User: The site on this archaeal PHP domain-containing protein has a tryptophan in a loop, between a run of arginines and a largely hydrophobic helix. How does a 77-residue minibinder fit there?

Target: MSMYMFDLHVHTYCSRHPIWGNDAVGSPREVVEEAARKGLDGLAITDHNTTRGGVAGLREAERNGVVVIPGVEISSKRGDILVLGVMEKVDFNPGRMDVGEIVDFARDVGGVVVVPHPYRRRRPPTFVREVRVDALEGFNARTSRRLNEKAKRLAEREGIPVVAGSDAHTLGEIGNGVTGVAADERTLDDVLEAIRKGKVAIQRENPFKLTERIAYYGVKVRDLLLHGRRYMCTEEG

Starting binder: MSLFGFDPSEYSPEELPEYMLDYALDAIEEFVDKNPGNPEKVARLLALAIKVVLEAIENGGKASDESIKEYKELMKD

Structure prediction before any mutation:
């Protein structure tokens, strides 16, 4: 059993954010290549409301020597939910599903349920007492320190394992949040099972700096004014 | 004063700009839920939120009254 280093929360240009549209800049190939260059054992590709980026990223896993977990960040009525390990191409309508429906979907496909940045949406994450989730994101690199600390305290109170993710929308952010996953082998199945069993520990917390966040959103202002909301990833389906 | 739906007195002046950005992004998301299909107004709200955060960075956690008022008026529409 070894500890493998994963960034469990990464976006590609396939992301379908209900506010920003296509809000990440890296292709699935570029994202997988960057994870390899950063020395990670793998990553989860968790585009907003689609698994298409993660499924495309699977094609890049072997040649880069990393594990790719295809997943999705689903916009629910009560906040975002990550589902890790969705092997088929699926699109989701933002805000249509409740948390219980997302958890049921994840169980049906053998996926792992992670609650990202639980205190970001000004909606308290009370649903963690209503449904069983597999982990909470105790560190999100795009979330301020106090909100991350609230997430860790919630996880401790509820007995829910903590993970970390970068929430990367640019290549440079990949690896800003790293989870150690204690698995028997460095394979997709063993890694997912280890996460499901809570064999995880936060290994790196490198916040995306405020000035870089401001610059990123400045570009979003320009993009929205020039192009409106756009959704990419049309070549891959 | 609760600009983005949080109590600024809970934070030091050095901390405020980061939390102002987090809470502003959350407020804009709530606005979009109620007013879908208006990307120009979303861009203007985001631009004003950035301006407020930048002023807070430069002025010890304080933004100008003018910028705050402009953001609030746009958010009401």
């Amino acid at each position: 059993m070894s500890m493998y280093m994963f960034d469990l929360h990464v976006h590609t240009y396939c992301s379908r954010h209900p506010i920003w549209g296509n809000d990440a800049v890296g292709s699935p190939r570029e994202v997988v290549e960057e994870a390899a260059r950063k020395g990670l054992d793998g990553l989860a590709i968790t585009d907003h409301n689609t698994t298409r980026g993660g499924v495309a990223g699977l094609r890049e896993a072997e040649r880069n020597g990393v594990v790719v977990i295809p997943g999705v960040e689903i916009s629910s009525k009560r906040g975002d939910i990550l589902v890790l390990g969705v092997m088929e191409k699926v699109d989701f309508n933002p805000g249509r599903m409740d948390v219980g429906e997302i958890v049921d979907f994840a169980r049906d496909v053998g996926g792992v349920v992670v609650v990202p940045h639980p205190y970001r949406r000004r909606r308290p994450p009370t649903f963690v007492r209503e449904v069983r989730v597999d982990a909470l994101e105790g560190f999100n690199a795009r979330t301020s320190r106090r909100l991350n600390e609230k997430a860790k305290r919630l996880a401790e109170r509820e007995g829910i394992p903590v993970v970390a993710g970068s929430d990367a929308h640019t290549l440079g952010e990949i690896g800003n949040g790293v989870t150690g996953v204690a698995a028997d082998e460095r394979t997709l199945d063993d890694v997912l099972e280890a996460i499901r069993k809570g064999k995880v520990a936060i290994q790196r917390e490198n916040p995306f700096k405020l000035t870089e966040r401001i610059a990123y959103y400045g570009v979003k202002v320009r993009d929205l004014l020039l192009h409106g909301r756009r959704y990419m990833c049309t070549e891959e389906g | 004063m609760s600009l983005f739906g949080f109590d600024p007195s809970e934070y030091s002046p050095e901390e405020l700009p980061e939390y102002m950005l987090d809470y502003a992004l959350d407020a804009i998301e709530e606005f979009v839920d109620k007013n879908p299909g208006n990307p120009e107004k979303v861009a203007r709200l985001l631009a004003l939120a950035i301006k407020v955060v930048l002023e807070a960075i430069e002025n010890g956690g304080k933004a100008s009254d003018e910028s705050i008022k402009e953001y609030k008026e746009l958010m009401k529409d």

Reply: The binder's first helix lies against that tryptophan, Trp20, and presents acidic side chains to the target's arginines. Its second helix covers the target's hydrophobic stretch from Leu210 to Leu225. All structures and outcomes here come from computation, with nothing measured in the laboratory.

User: Each round alters the template, the best binder so far. What comes of phenylalanine 31 to tyrosine with proline 39 to arginine?

Reply: The variant ranks higher and becomes the template. Position 31 has no lasting target contact either way. Early in helix 2, Arg39 trades proline's contact with target Gly228 for Ile19 and Leu224, though it nears the like-charged Arg230. Binder Asp22 also gains a salt bridge to target Arg120. Neither substitution can be credited alone.

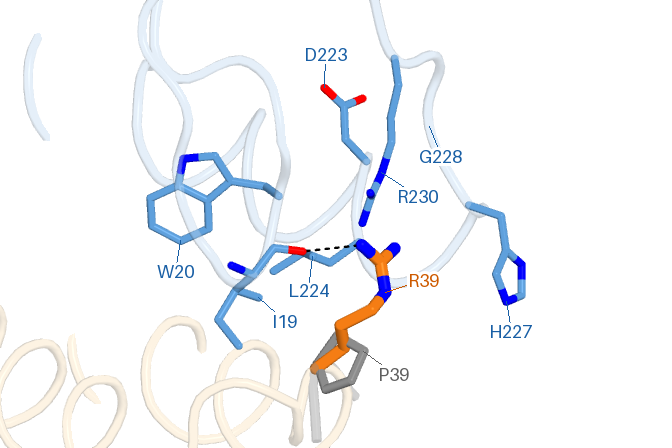
Proline 39 to arginine near target Ile19, Leu224 and Arg230, with the old side chain gray, the new orange and the target blue. In every panel, a dashed line is a polar contact in that particular model; the text follows the consensus of the predictions, so the two can differ.

User: What about leucine 21 to isoleucine and leucine 54 to isoleucine?

Reply: They give a far poorer predicted binder, with no reliable placement. Leu21 rests on target Leu210 and Arg213, and Leu54 on Ile214. Isoleucine is similarly hydrophobic but branches nearer the backbone, which may fit these helical positions badly.

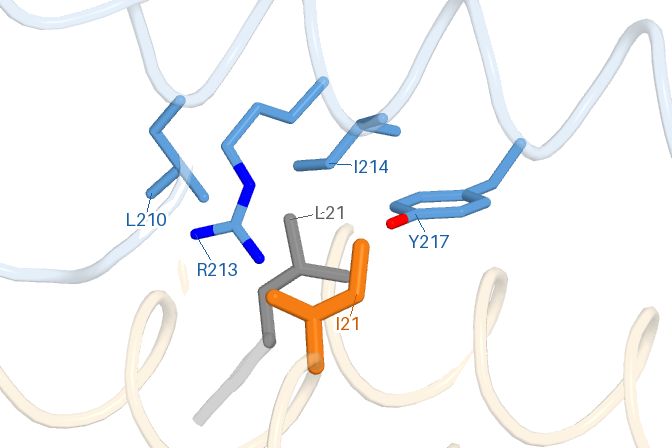
Leucine 21 to isoleucine beside target Leu210, Arg213 and Ile214.

User: Glutamate 18 to aspartate, aspartate 22 to valine and alanine 47 to isoleucine?

Reply: These are expected to reduce affinity sharply, and the binding mode becomes uncertain. In the template, Asp22 hydrogen-bonds to target Ser144 and pairs with Arg120 and Arg213, which valine cannot do. Shortening Glu18 may also weaken its contact with target Ser144 and Leu210, while Ile47 could crowd target Val221.

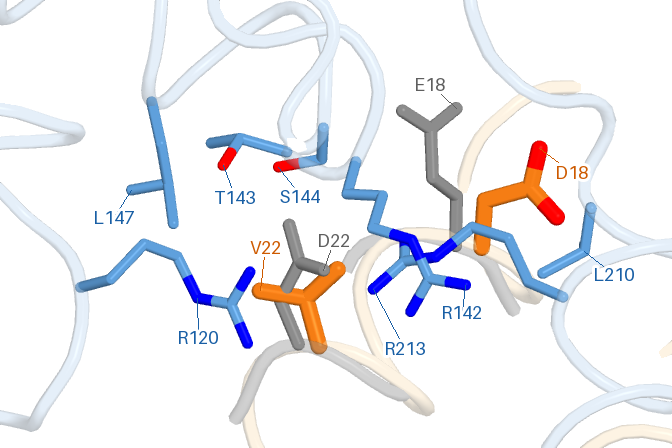
Aspartate 22 to valine and glutamate 18 to aspartate, overlaid on the template's pose near target Ser144 and Arg213.

User: How about glutamate 18 to isoleucine, aspartate 22 to glycine and leucine 25 to asparagine?

Reply: That ranks far lower, without a dependable pose. Helix 1 loses two carboxylates near the target's arginines and the leucine touching target Tyr217. Glycine may also loosen the helix.

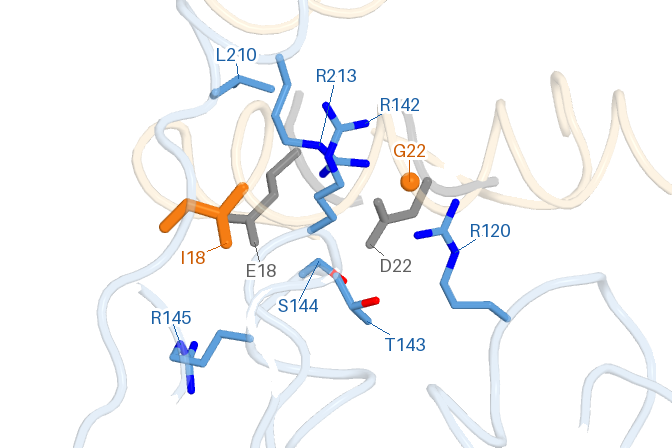
Aspartate 22 to glycine and glutamate 18 to isoleucine, overlaid on the template's pose near target Arg120 and Ser144.

User: And tyrosine 11 to tryptophan with valine 32 to leucine?

Reply: The pair is expected to hurt greatly. In the binder's opening loop, Trp11 still lies against target Arg146. Leu32 keeps target Pro18 and Ile19 but loses His17. Binder Asp22 and Asp26 lose their salt bridges to target Arg120, though others form, so the contacts hardly explain a drop this large.

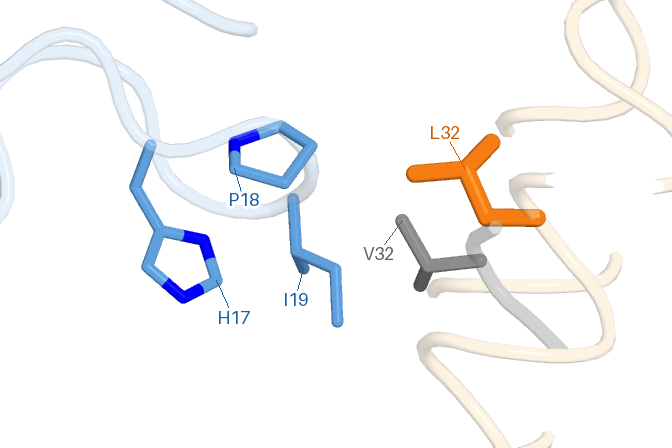
Valine 32 to leucine beside target His17, Pro18 and Ile19.

User: What follows from glutamate 29 to alanine and arginine 39 to proline?

Reply: The design ranks lower. Ala29 touches target Ile19 but gives up glutamate's hydrogen bond to His17 and contact with Arg121. Pro39 keeps target Leu224 and loses Ile19. Both shorter side chains plausibly cover this edge less well.

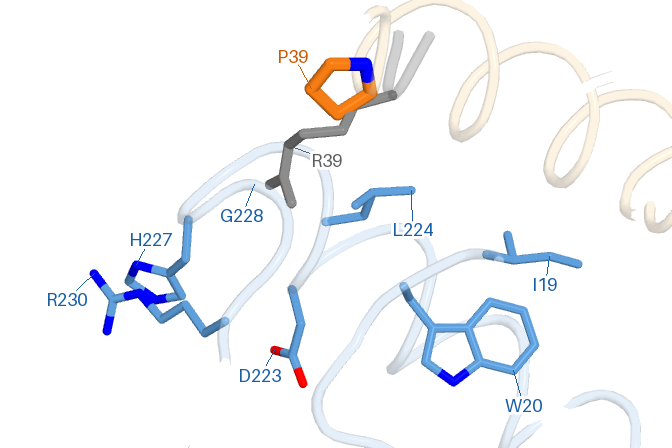
Arginine 39 to proline near target Ile19 and Leu224.

User: Glutamate 29 to methionine, together with leucine 46 to phenylalanine?

Reply: A much poorer predicted binder results. Met29 meets target Pro18 and loses the His17 hydrogen bond. Phe46 keeps target Val221 but exchanges Tyr217 for Trp20. Binder Ala43 also leaves target Leu224, suggesting that the ring displaces helix 2.

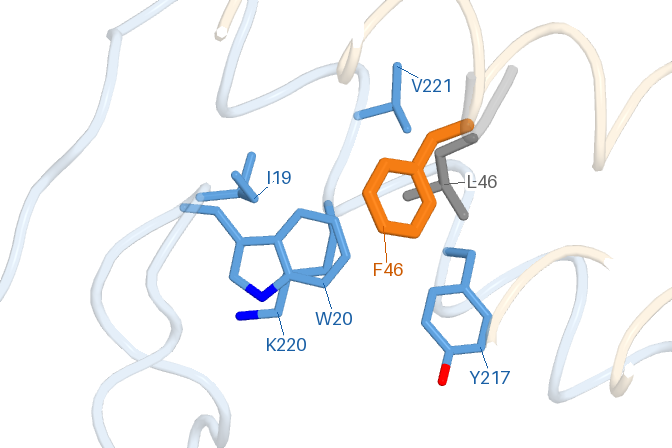
Leucine 46 to phenylalanine among target Trp20, Tyr217 and Val221.

User: What do aspartate 22 to histidine and glutamate 29 to alanine do?

Reply: They rank far lower, and the binder sits differently. His22 abandons the target's Ser144, Arg120 and Arg213 for Trp20, Tyr216 and Tyr217, while Ala29 moves to target Leu224 and Arg229. Ala29 causes no such move in its earlier pairing, which points toward histidine.

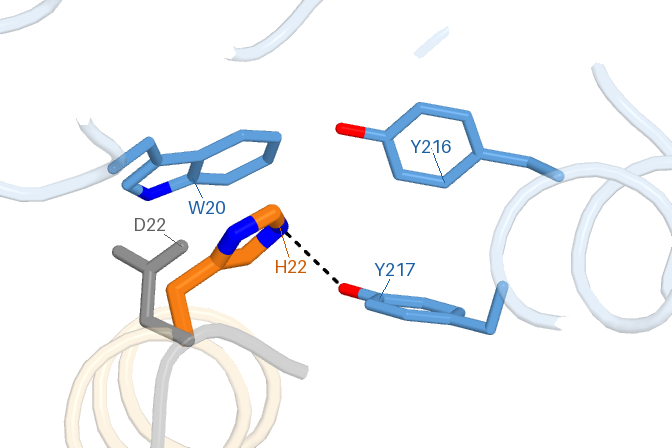
Aspartate 22 to histidine near target Trp20, Tyr216 and Tyr217, with the old binder overlaid on the new pose.

User: Take leucine 25 to proline, aspartate 26 to asparagine and glutamate 29 to arginine.

Reply: Expect a large reduction in affinity, with no trustworthy complex predicted. Proline probably disrupts helix 1, Asn26 lacks the charge that pairs Asp26 with target Arg120, and Arg29 brings positive charge toward target Arg121.

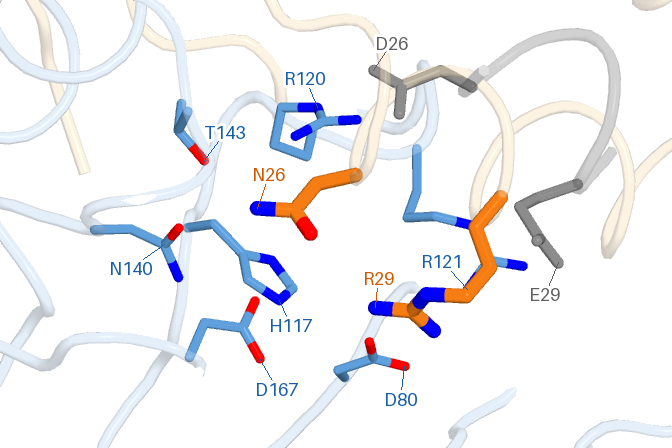
Aspartate 26 to asparagine and glutamate 29 to arginine, overlaid on the template's pose near target Arg120 and Arg121.

User: How do glutamate 18 to arginine and alanine 43 to glycine fare?

Reply: They rank much lower, leaving the placement unresolved. Arg18 may be repelled by target Arg145 and Arg213, and Gly43 lacks the methyl group that meets target Leu224 and Leu225.

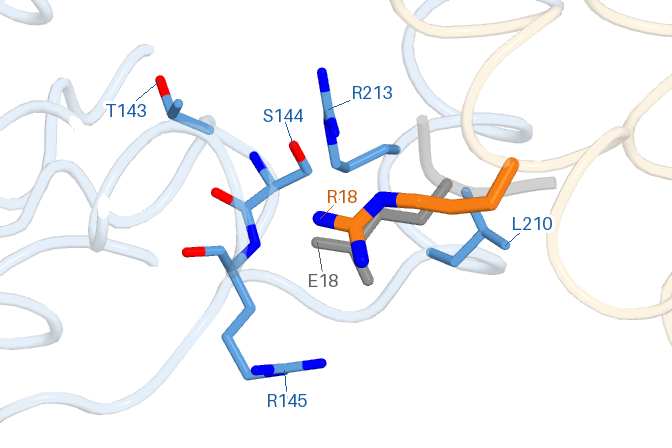
Glutamate 18 to arginine, overlaid on the template's pose near target Arg145 and Arg213.

User: And arginine 39 to alanine with leucine 46 to valine?

Reply: This is a poorer predicted binder. Ala39 retains target Leu224 but not Ile19, and Val46 keeps target Val221 while swapping Tyr217 for Trp20. Binder Asp22 also loses its bonds to target Arg120 and the Ser144 backbone, so the smaller side chains may shift the whole fit.

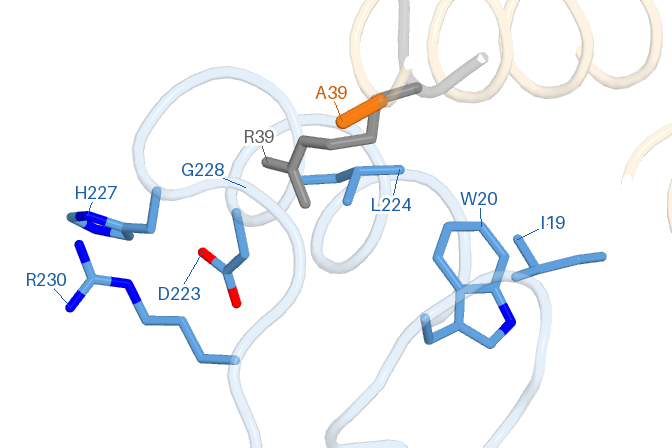
Arginine 39 to alanine near target Ile19 and Leu224.

User: What of aspartate 26 to asparagine, glutamate 30 to lysine and alanine 43 to lysine?

Reply: They are expected to hurt badly, and no convincing pose emerges. The template's Asp26 and Glu30 pair with target Arg120 and Arg122, so neutralizing one and reversing the other probably works against that basic loop. Lys43 also puts charge where alanine meets two target leucines.

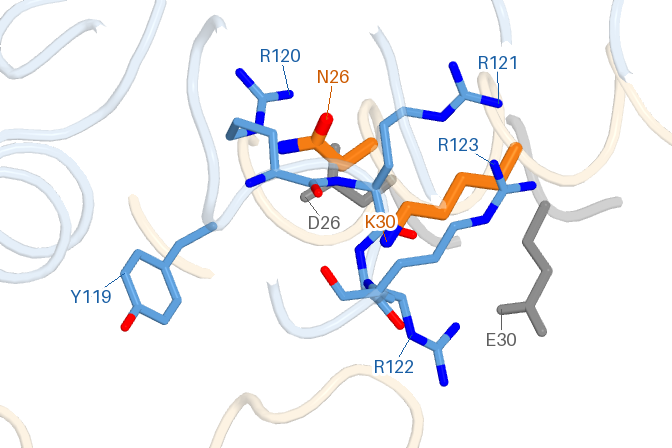
Aspartate 26 to asparagine and glutamate 30 to lysine, overlaid on the template's pose near target Arg120 and Arg122.

User: Glutamate 18 to threonine and aspartate 22 to threonine?

Reply: The variant ranks far lower, with no settled binding mode. Threonine can hydrogen-bond, but it is short, branched and neutral, and apparently two of them cannot replace the acids around target Ser144.

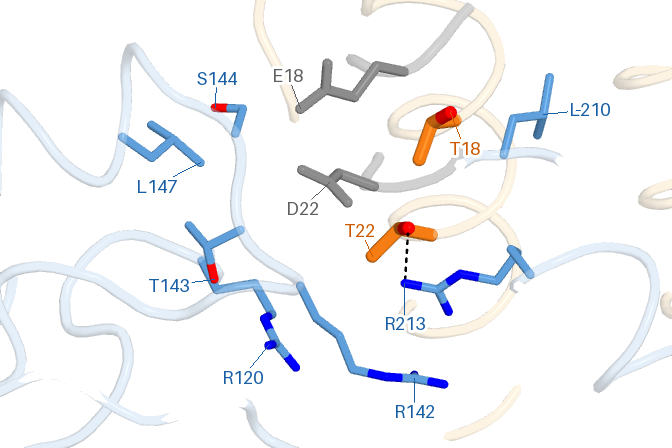
Aspartate 22 to threonine and glutamate 18 to threonine near target Ser144 and Arg213.

User: How about aspartate 33 to tryptophan with alanine 43 to valine?

Reply: These are expected to reduce affinity. Trp33 reaches target Ser76, Lys77, Pro94 and Gly95, seemingly a poor exchange for aspartate's salt bridges to Arg121 and Arg123. Val43 keeps target Leu224 and Leu225, but binder Ala47 loses target Val221.

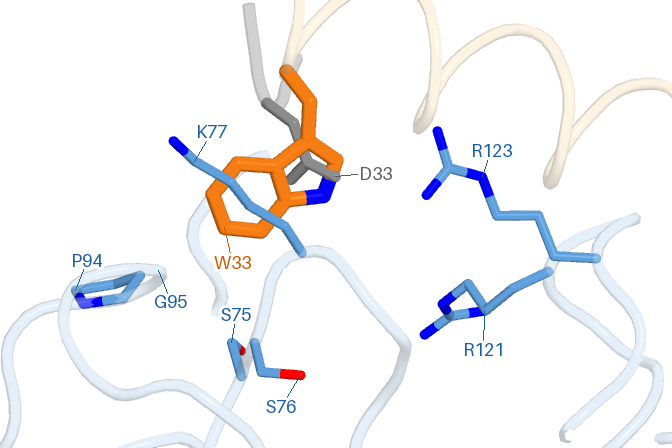
Aspartate 33 to tryptophan among target Lys77, Pro94, Arg121 and Arg123.

User: What happens with glutamate 18 to serine and proline 36 to glycine?

Reply: The design is a far poorer predicted binder and cannot be placed reliably. Serine lacks the charge and reach of Glu18 beside target Ser144 and Leu210. Pro36 only grazes target Pro18 and Ile19, though glycine might slacken the binder's loop between helices.

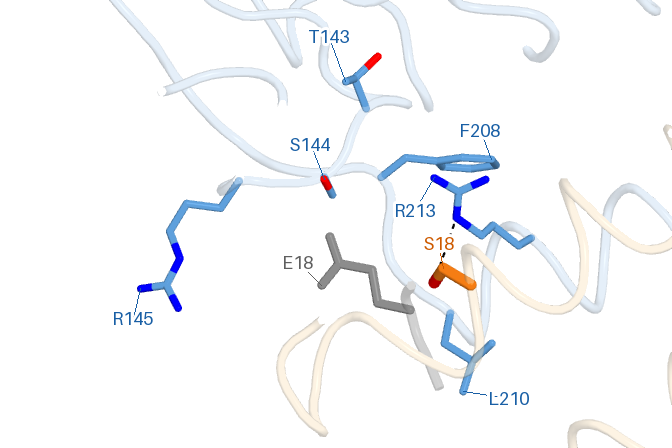
Glutamate 18 to serine near target Ser144, Leu210 and Arg213.

User: And phenylalanine 6 to methionine, aspartate 22 to glutamate and arginine 39 to lysine?

Reply: Together they are expected to enhance affinity, and all are kept. Loop position 6 has no lasting target contact before or after, and Lys39 just brushes target Leu224. Glu22 preserves both hydrogen bonds to target Ser144 and the Leu147 contact, but loses the Arg120 and Arg213 salt bridges. Further along, binder Asp26 switches its pairing from target Arg120 to Arg122, Glu30 pairs with Arg121, and Glu29 hydrogen-bonds to Trp20. This rearrangement may explain the gain, but no single substitution is isolated.

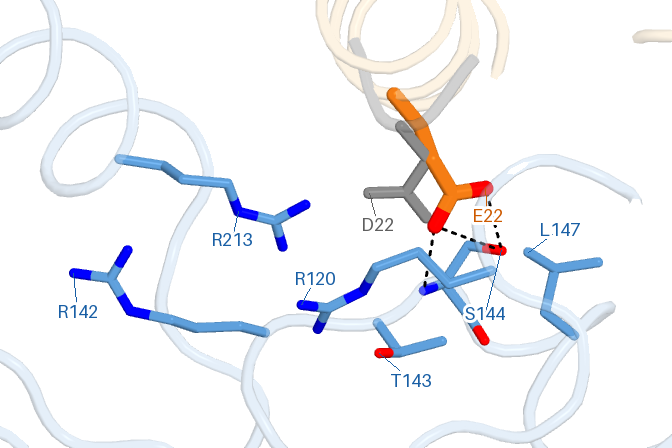
Aspartate 22 to glutamate near target Arg120, Ser144, Leu147 and Arg213.

User: Which design is best overall?

Reply: That one, carrying Met6, Glu22, Tyr31 and Lys39. It ranks far higher than the start, and its interface is predicted with confidence.

Final binder: MSLFGMDPSEYSPEELPEYMLEYALDAIEEYVDKNPGNKEKVARLLALAIKVVLEAIENGGKASDESIKEYKELMKD

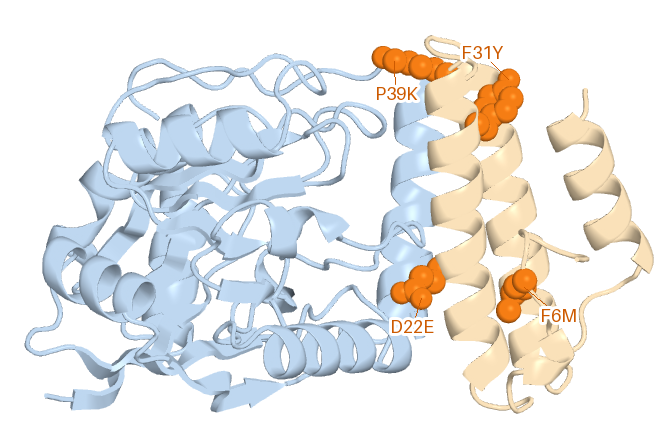
The final complex, with the target pale blue, the binder pale orange and side chains differing from the start as orange spheres.

User: So what does this target want?

Reply: The predictions favor an acidic first helix. Binder position 22 suits aspartate or glutamate, hydrogen-bonded to target Ser144. Binder Glu15 and Glu18 pair with target Arg145, Arg146 and Arg213, while binder Asp26, Glu29, Glu30 and Asp33 engage target Arg121 and Arg122, with Glu29 also bonding to Trp20.

Alongside, they favor close-fitting hydrophobic side chains: binder leucines 21, 25, 46 and 54 and alanines 43 and 47 against the target's helix from Leu210 to Leu225. Binder position 39 tolerates a long basic residue.

They disfavor removing or reversing the acidic charges, putting glycine or proline within the interface helices, and reshaping the hydrophobic contacts. Since substitutions always come in groups, each single-position preference remains an inference.